# A nanobody on the helical face of a STAS/SEC14 domain protein

The surface covered by this nanobody is largely helical and hydrophobic, with charged residues and loops around its rim. It belongs to a STAS/SEC14 domain-containing protein from Pontibacter korlensis. All structures and binding effects here are computed rather than measured, and they may be mistaken.

Target sequence: MLPSETTLSYHLDLARRTIFSGWRSQTESEAYRGGMLQVADLISKNHIEYWLYNASKFTAPDLSDQAWTLEVLGPLLAETELKKIAVLVPEDVFLQAVAEGVRSKAENIFYGKIIMENFLDQQSAEDWLLSGS

Starting nanobody: QVQLQESGGGLVQAGGSLRLSCTYSGQVSGHDWFGWFRQAPGKERETVATITDDGSLAQYADAVKGRFTISRDNAKDTVYLEMNSLKPEDTAVYYCASHDRRRFYNGKTNWGQGTQVTVSS

Backbone model:
């Protein structure tokens, strides 16, 4: 019997205290929030310091989920050992602008405990995430 | 398909003010975000400001914070950019853009034709 199919995709590299996550398809709000809470729990339980979040194709379904991420998930992450978040963003210039707004607001929530940066490609994100750590 | 038309550009002296307008029409959902972008000759198009569908959140590029204000008037189907304390480096073609945040439905950005803003010293 195959495992149940889920929308959240993730991989843990415990030797490097890193989690990679993304979505297999566009989620609805309930599945999005549940998946993000699961990632936060994995980060806390496994002492994860680095998170590569792939939002290049799928991410928060709507504005209320984006606000929820900042207002609920953000403070939860600030309580963990997380140090850096690399976000893969879409090539669309407008969506890049939206992602920069999120990054800027997250700065106020993290107050230097967690550094978030946006990237257009996986290799650049990984290089930054694991460099100078 | 959303259609966007910018207006209000022109020539202004440094320190002056301009108000850009972007009138939108066509298929508009309740989830459309709007933004102003600009492109100077030989440079990449860059973000100026964005505003959410309910107007509750506005984001600004660092270079324009405190000088520019984005707003929207849904009754007039119009988005504004109030530009104060203008500098020569604000000279560019300014573009209005919109995006429906429901990706599975319509995941592309709509662009206007642009309006020229020129700030002289």
């Amino acid at each position: 019997m195959l495992p149940s199919e889920t929308t959240l995709s993730y991989h843990l590299d415990l030797a490097r205290r890193t989690i990679f996550s993304g979505w297999r398809s566009q989620t609805e709000s309930e599945a999005y929030r549940g998946g993000m809470l699961q990632v936060a729990d994995l980060i806390s339980k496994n002492h994860i310091e680095y998170w590569l979040y792939n939002a290049s194709k799928f991410t928060a379904p709507d504005l209320s989920d984006q606000a929820w991420t900042l207002e609920v998930l953000g403070p939860l992450l600030a309580e963990t050992e997380l140090k850096k978040i690399a976000v893969l963003v879409p090539e669309d210039v407008f969506l890049q602008a939206v992602a920069e707004g999120v990054r800027s607001k997250a700065e106020n929530i993290f107050y230097g405990k967690i550094i978030m940066e946006n990237f257009l490609d996986q290799q650049s994100a990984e290089d930054w995430l694991l460099s100078g750590s | 398909q959303v259609q966007l038309q910018e207006s209000g550009g022109g020539l202004v002296q440094a320190g002056g003010s301009l108000r850009l307008s972007c009138t939108y029409s066509g298929q508009v959902s309740g989830h459309d975000w709007f933004g102003w972008f600009r492109q100077a000759p030989g440079k990449e198009r860059e973000t100026v400001a964005t505003i959410t569908d309910d107007g509750s959140l506005a984001q600004y590029a660092d270079a324009v914070k405190g000088r520019f204000t984005i707003s929207r008037d849904n009754a007039k189907d119009t988005v504004y950019l109030e530009m104060n304390s203008l500098k020569p480096e604000d000279t560019a073609v300014y573009y209005c853009a919109s995006h429906d945040r429901r990706r599975f439905y319509n995941g592309k950005t709509n662009w206007g034709q642009g309006t020229q803003v020129t700030v002289s010293s």

Numbering runs sequentially along each chain, without an antibody scheme. Swaps are always in the binder, and each variant is made from and compared with the reference, the best design so far.

Initially, the binder's Trp33, Phe37, Ala97, His99 and Thr109 surround the target's Phe94, while its CDR2 loop reaches the target's Leu63 and Lys105.

## The pocket around the target's Phe94

The first variant combines W33F, H99I and G107S. Trp33 in CDR1 rests against the target's Leu63, Phe94 and Val98. In CDR3, His99 meets the target's Phe94 and Leu95, and Gly107 has no steady partner. In complex with the target, this variant is predicted to reduce affinity. No reliable binding arrangement emerges, so the loss cannot be traced to a contact.

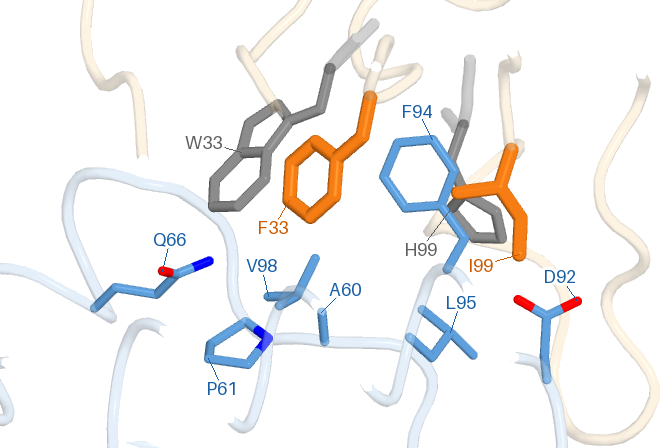
W33F and H99I near the target's Phe94, Leu95 and Val98, with old side chains gray, new ones orange and target residues blue. These views use one predicted model apiece and draw its polar contacts as dashes; the discussion ignores those that don't recur across predictions.

Next come T52K, D53L, S98T and H99Y. Thr52 and Asp53 in CDR2 lie against the target's Leu63, while Ser98 grazes its Phe94 and His99 meets its Phe94 and Leu95. If these swaps are introduced, binding is expected to weaken. The complex is too uncertain to read, though adding a positive charge and removing a negative one may be unhelpful near the target's Lys105.

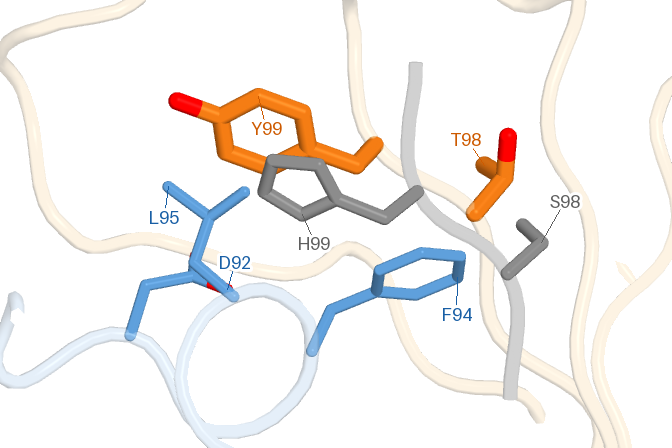
H99Y and S98T beside the target's Asp92, Phe94 and Leu95.

F34L and G35K alter two CDR1 residues that only brush the target's Phe94. Honestly, this variant looks like a step backward in predicted binding. It finds no dependable placement. Glycine has no side chain, and a long, charged lysine may not fit beside a hydrophobic helix.

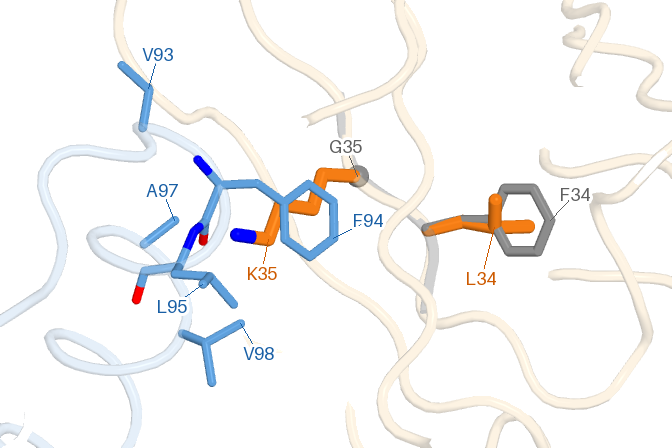
G35K and F34L laid onto the earlier pose, near the target's Val93, Phe94 and Leu95.

Another variant pairs G35K with D54E, where Asp54 in CDR2 lightly touches the target's Leu63. The pair is computed to be an affinity-reducing change, and the arrangement is again unresolved. Lys35 is the common suspect in both variants, although it is never tested alone.

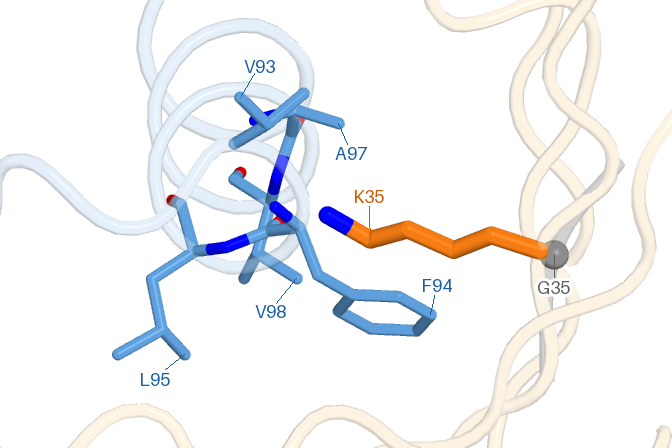
G35K laid onto the earlier pose, near the target's Phe94, Ala97 and Val98.

## CDR2 and CDR3 on either side of the helix

L57F, H99I, N106E and G107S span both loops. Leu57 leans on the target's Lys105, His99 on its Phe94 and Leu95, and Asn106 and Gly107 lack steady contacts. With these swaps, binding is predicted to improve, and the variant becomes the reference.

Ile99 keeps both partners, plausibly suiting them better than polar histidine. Phe57 just grazes the target's Ala67, Glu106 and Ser107 remain unengaged, and the binder's unchanged Phe104 gains contact with the target's Leu95. H99I and G107S also appeared in the first variant, so their value seems to depend on context.

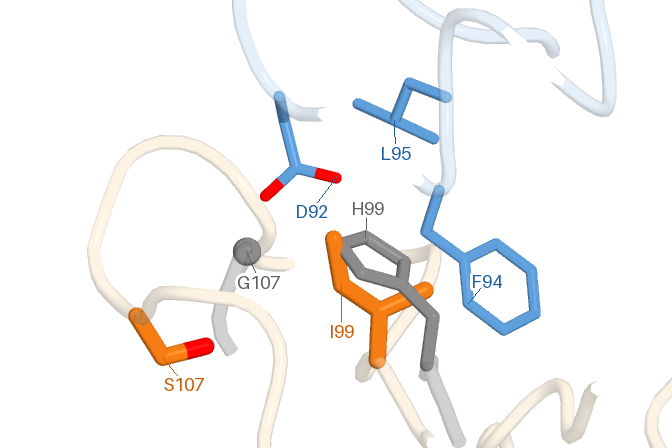
H99I and G107S, shown with the target's Asp92, Phe94 and Leu95.

W33G and D53S follow. Trp33 now covers the target's Phe94 and Val98, and Asp53 touches its Leu63. This variant looks like a long step backward in modelled binding. No trustworthy complex forms, perhaps because removing the whole indole leaves a hollow over the hydrophobic patch.

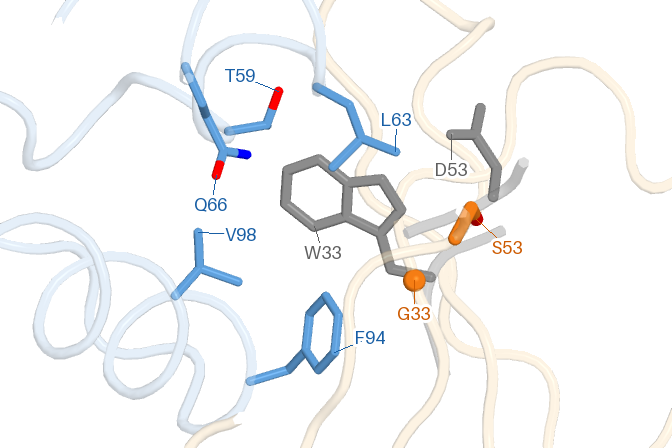
W33G and D53S near the target's Leu63, Phe94 and Val98.

The next variant carries W33F, T52E and Q59L. Trp33 covers the target's Phe94 and Val98, Thr52 has no steady partner, and Gln59 in CDR2 sits against the target's Gly101. The combination is predicted to enhance affinity and is adopted as the reference.

Phe33 reaches the target's Leu63, Phe94 and Val98, and Leu59 rests on its Glu100. Glu52 touches the target's Leu63 and forms a salt bridge with its Lys105. That charge pairing is a plausible source of the gain, but no swap is isolated.

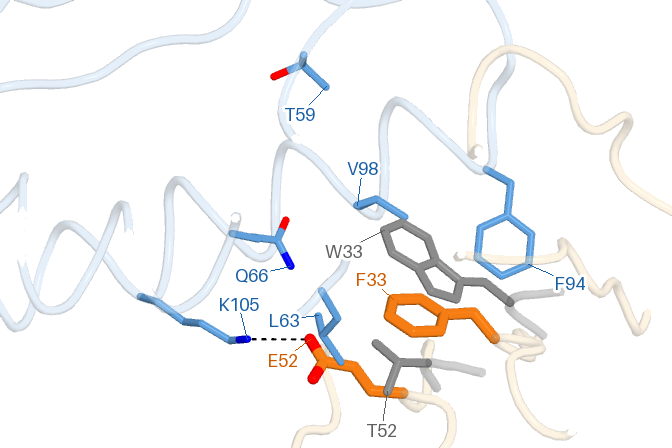
W33F and T52E with the target's Leu63, Phe94, Val98 and Lys105.

## Aromatic contacts and their neighbors

F57S, R102V, F104P and Y105R are made together. In this reference, Phe57 lies along the target's Lys105. In CDR3, Arg102 skims the target's Pro61 and Asp62, Phe104 meets its Leu95 and Val98, and Tyr105 its Phe58. If these swaps are introduced, predicted binding weakens sharply. The binder cannot be placed with assurance. Losing three rings probably removes much buried surface, and proline may distort the loop.

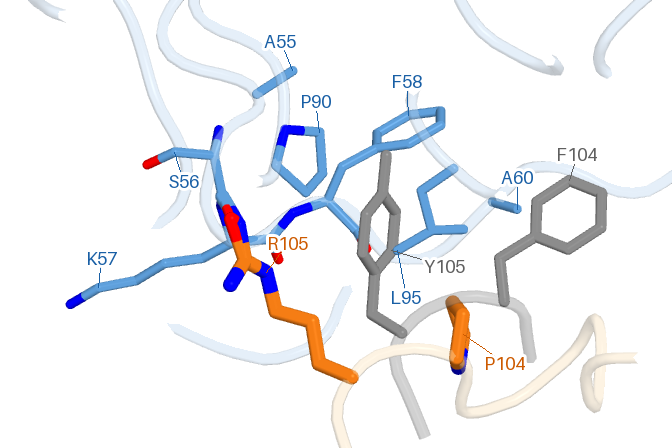
Y105R and F104P near the target's Phe58, Ala60 and Leu95.

F33L, F57L and A97M exchange one hydrophobic residue for another at each site. Phe33 touches the target's Leu63, Phe94 and Val98, Phe57 its Lys105, and the binder's Ala97 its Phe94. The variant looks like a major setback for predicted binding, with no settled arrangement. Shape may be the reason: leucine lacks a flat face, and methionine needs much more room than alanine.

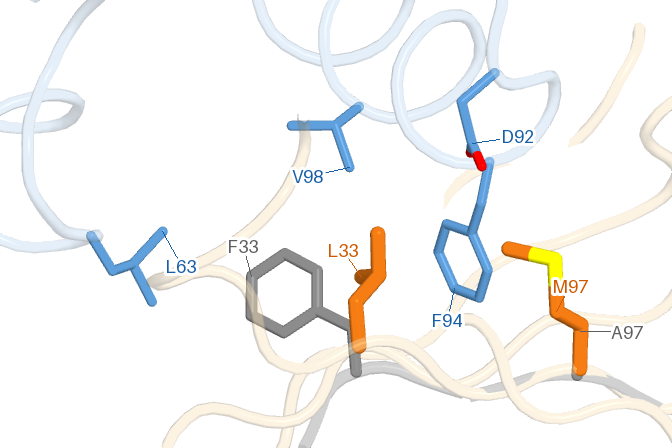
F33L and A97M laid onto the earlier pose, near the target's Leu63, Phe94 and Val98.

Next are T50N, E52K, I99T and R101L. Thr50 meets the target's Phe94, Ile99 its Phe94 and Leu95, and Arg101 its Leu63, while Glu52 touches that leucine and bridges to the target's Lys105. This is computed to be a strongly affinity-reducing change. The complex is unresolved, but Lys52 would replace attraction with repulsion, and Thr99 would put a hydroxyl in a hydrophobic site.

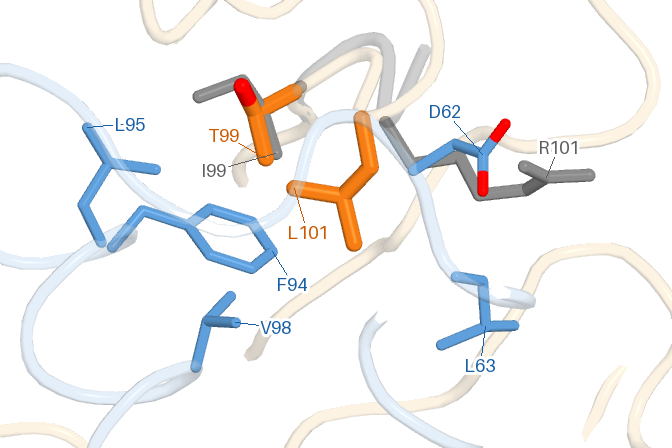
R101L and I99T laid onto the earlier pose, near the target's Leu63, Phe94 and Leu95.

F57Y, L59Y, R101K and F104Q follow. Phe57 contacts the target's Lys105, Leu59 its Glu100, Arg101 its Leu63, and Phe104 its Leu95 and Val98. With these swaps, binding is expected to weaken greatly.

Both tyrosines keep the old partners, with Tyr57 adding the target's Leu63 and Tyr59 its Gly101. Lys101 shifts to the target's Asp62, and Gln104 leaves the hydrophobic pair for the target's Gln26. The lost hydrophobic packing may outweigh the added contacts.

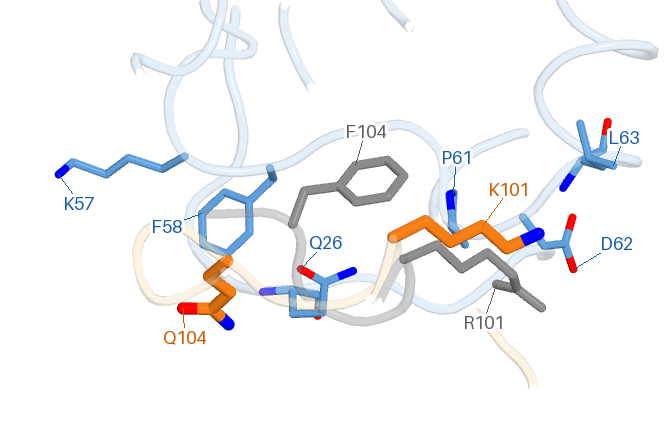
F104Q and R101K, with the old binder laid onto the new pose, near the target's Gln26, Asp62 and Leu63.

## The charged rim

D54A and Y105K change Asp54, which now has no steady partner, and Tyr105, which rests on the target's Phe58. Honestly, this variant looks like an improvement in predicted binding, and it takes over as the reference.

The binder's new Lys105 forms a salt bridge with the target's Glu28, while Ala54 stays unengaged. The binder also shifts, so that its Asp53 joins Glu52 in pairing with the target's own Lys105. Phe33 trades the target's Leu63 for its Ala97, Leu59 gains the target's Ser104, and the binder's Thr47 and Thr50 lose contacts. Complementary charges at two edges probably favor this placement.

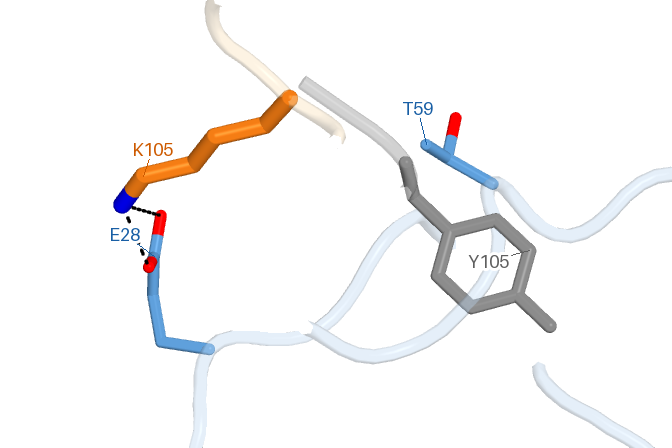
Y105K, with the old binder laid onto the new pose, beside the target's Glu28 and Thr59.

F33L, E52I, D53S and F104M come next. Phe33 covers the target's Phe94, Ala97 and Val98, and both acids pair with its Lys105. Phe104 lies against the target's Ala60, Leu95 and Val98, with a backbone hydrogen bond to its Asp62. The set is predicted to reduce affinity severely. No credible arrangement remains, as might follow from removing two rings and both acids.

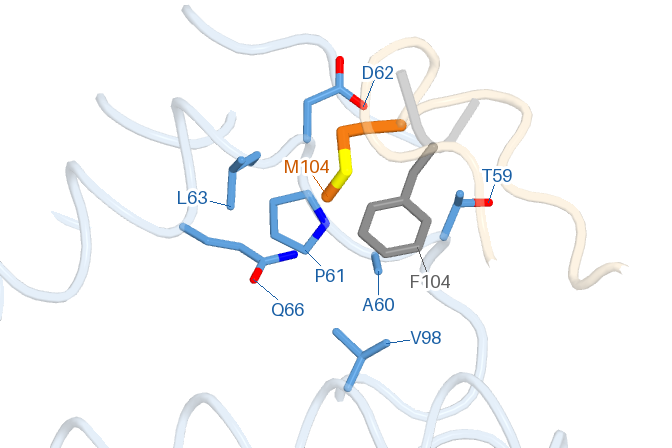
F104M laid onto the earlier pose, near the target's Ala60, Asp62 and Val98.

## The margins of the pocket and the supporting loops

In the variant with T50H, S98N, I99L and T109I, Thr50 starts out brushing the target's Ala97. Ser98 grazes the target's Phe94, and Ile99 and Thr109 press against it. If these swaps are introduced, modelled binding falls steeply.

His50 sits more firmly on the target's Ala97 and the other three keep their partner, but the binder shifts. Its Thr47 regains the target's Ala97, which Phe33 loses. Arg101 gives up a backbone hydrogen bond to the target's Leu63, though it also escapes the like charge of the target's Lys105. Altered bulk may pry the loops from their seats.

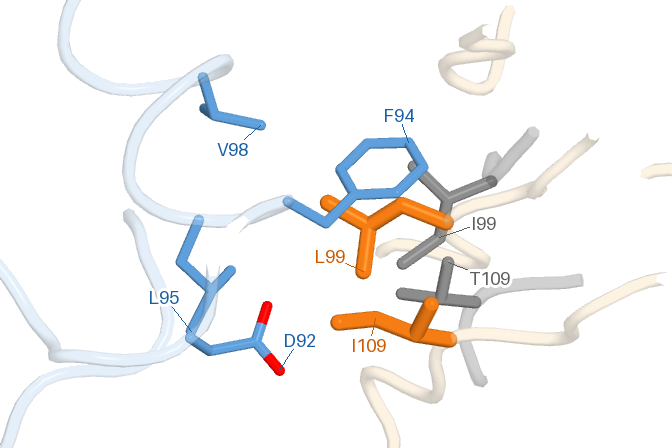
I99L and T109I near the target's Asp92, Phe94 and Leu95.

F57D, R103K and T109N replace residues that respectively lean on the target's Lys105, skim its Asp62 and meet its Phe94. This variant looks far poorer in predicted binding, and its placement is uncertain. Aspartate could attract lysine, but may be a poor substitute for a ring lying along lysine's hydrocarbon stem.

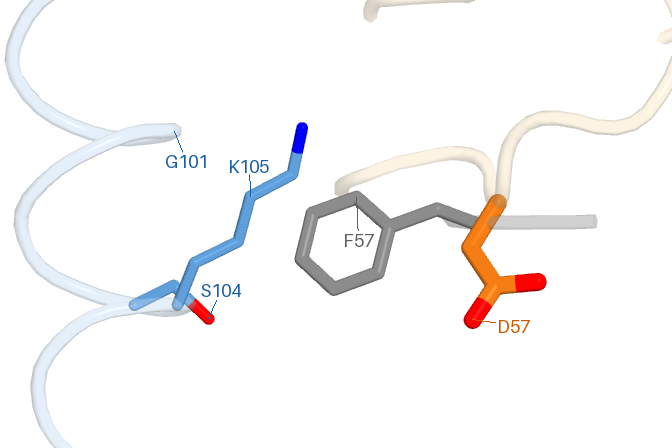
F57D beside the target's Gly101, Ser104 and Lys105.

D32I in CDR1 and A58T in CDR2 alter residues without steady target contacts. The pair is computed to be a strongly affinity-reducing change.

Ile32 stays unengaged and Thr58 just reaches the target's Lys105, but the binder moves. Its Thr47, Thr50 and Leu59 gain contacts, while Phe33 loses the target's Ala97 and both salt bridges to the target's Lys105 break. The original residues may help hold the loops in position.

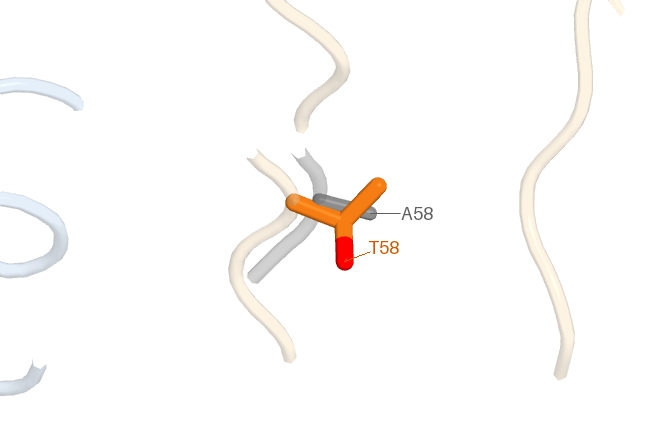
A58T, with the old binder laid onto the new pose and no target residue near enough to draw.

G55D, K108E and T109I change two residues with no steady partner, Gly55 and Lys108, plus Thr109 against the target's Phe94. With these swaps, binding is expected to weaken.

Both new acids stay unengaged, and Ile109 keeps its partner. The binder's Thr47 and Phe57 gain the target's Ala97 and Ser104 respectively, but Phe104 loses its backbone hydrogen bond to the target's Asp62. These mixed changes do not clearly explain the decline.

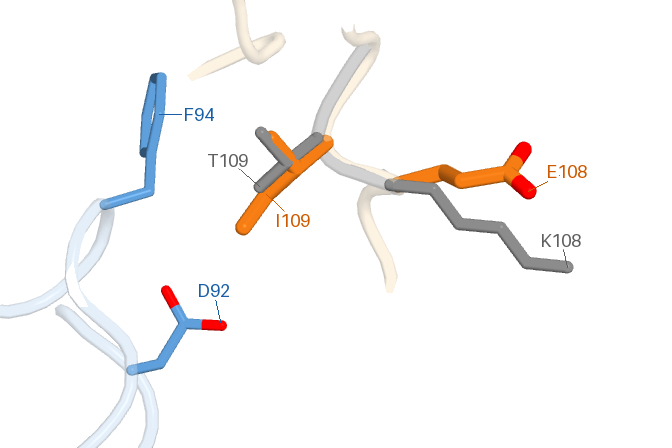
T109I and K108E, shown with the target's Asp92 and Phe94.

## The assembled interface

The best design overall carries W33F, T52E, D54A, L57F, Q59L, H99I, Y105K, N106E and G107S. It is predicted to bind far better than the starting nanobody, with moderate confidence in the modelled interface.

Final nanobody: QVQLQESGGGLVQAGGSLRLSCTYSGQVSGHDFFGWFRQAPGKERETVATIEDAGSFALYADAVKGRFTISRDNAKDTVYLEMNSLKPEDTAVYYCASIDRRRFKESKTNWGQGTQVTVSS

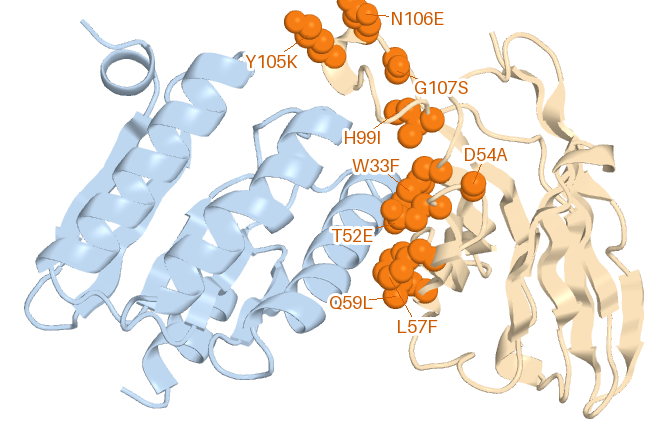
The final complex, with the target pale blue, the binder pale orange and side chains that differ from the start as orange spheres.

The predictions favor a close hydrophobic fit around the target's Val93, Phe94, Leu95, Ala97 and Val98. On the binder, this means rings at 33 and 104, isoleucine at 99, and small residues at 35, 97 and 109, backed by the framework's Phe37 and Trp111.

At the rim, they favor acids at binder positions 52 and 53 facing the target's Lys105, a ring at 57 alongside it, and leucine at 59 against the target's Glu100 and Ser104. A lysine at binder position 105 complements the target's Glu28, and CDR3 hydrogen bonds to the target's loop at Asp62 and Leu63.

Because swaps always came in groups, these preferences remain inferences. The predictions argue against lysine at binder positions 35 or 52, stripping the rings from 33, 57 or 104, and crowding the target's Phe94. They also discourage treating positions such as 32 and 58 as free to change merely because they do not touch the target.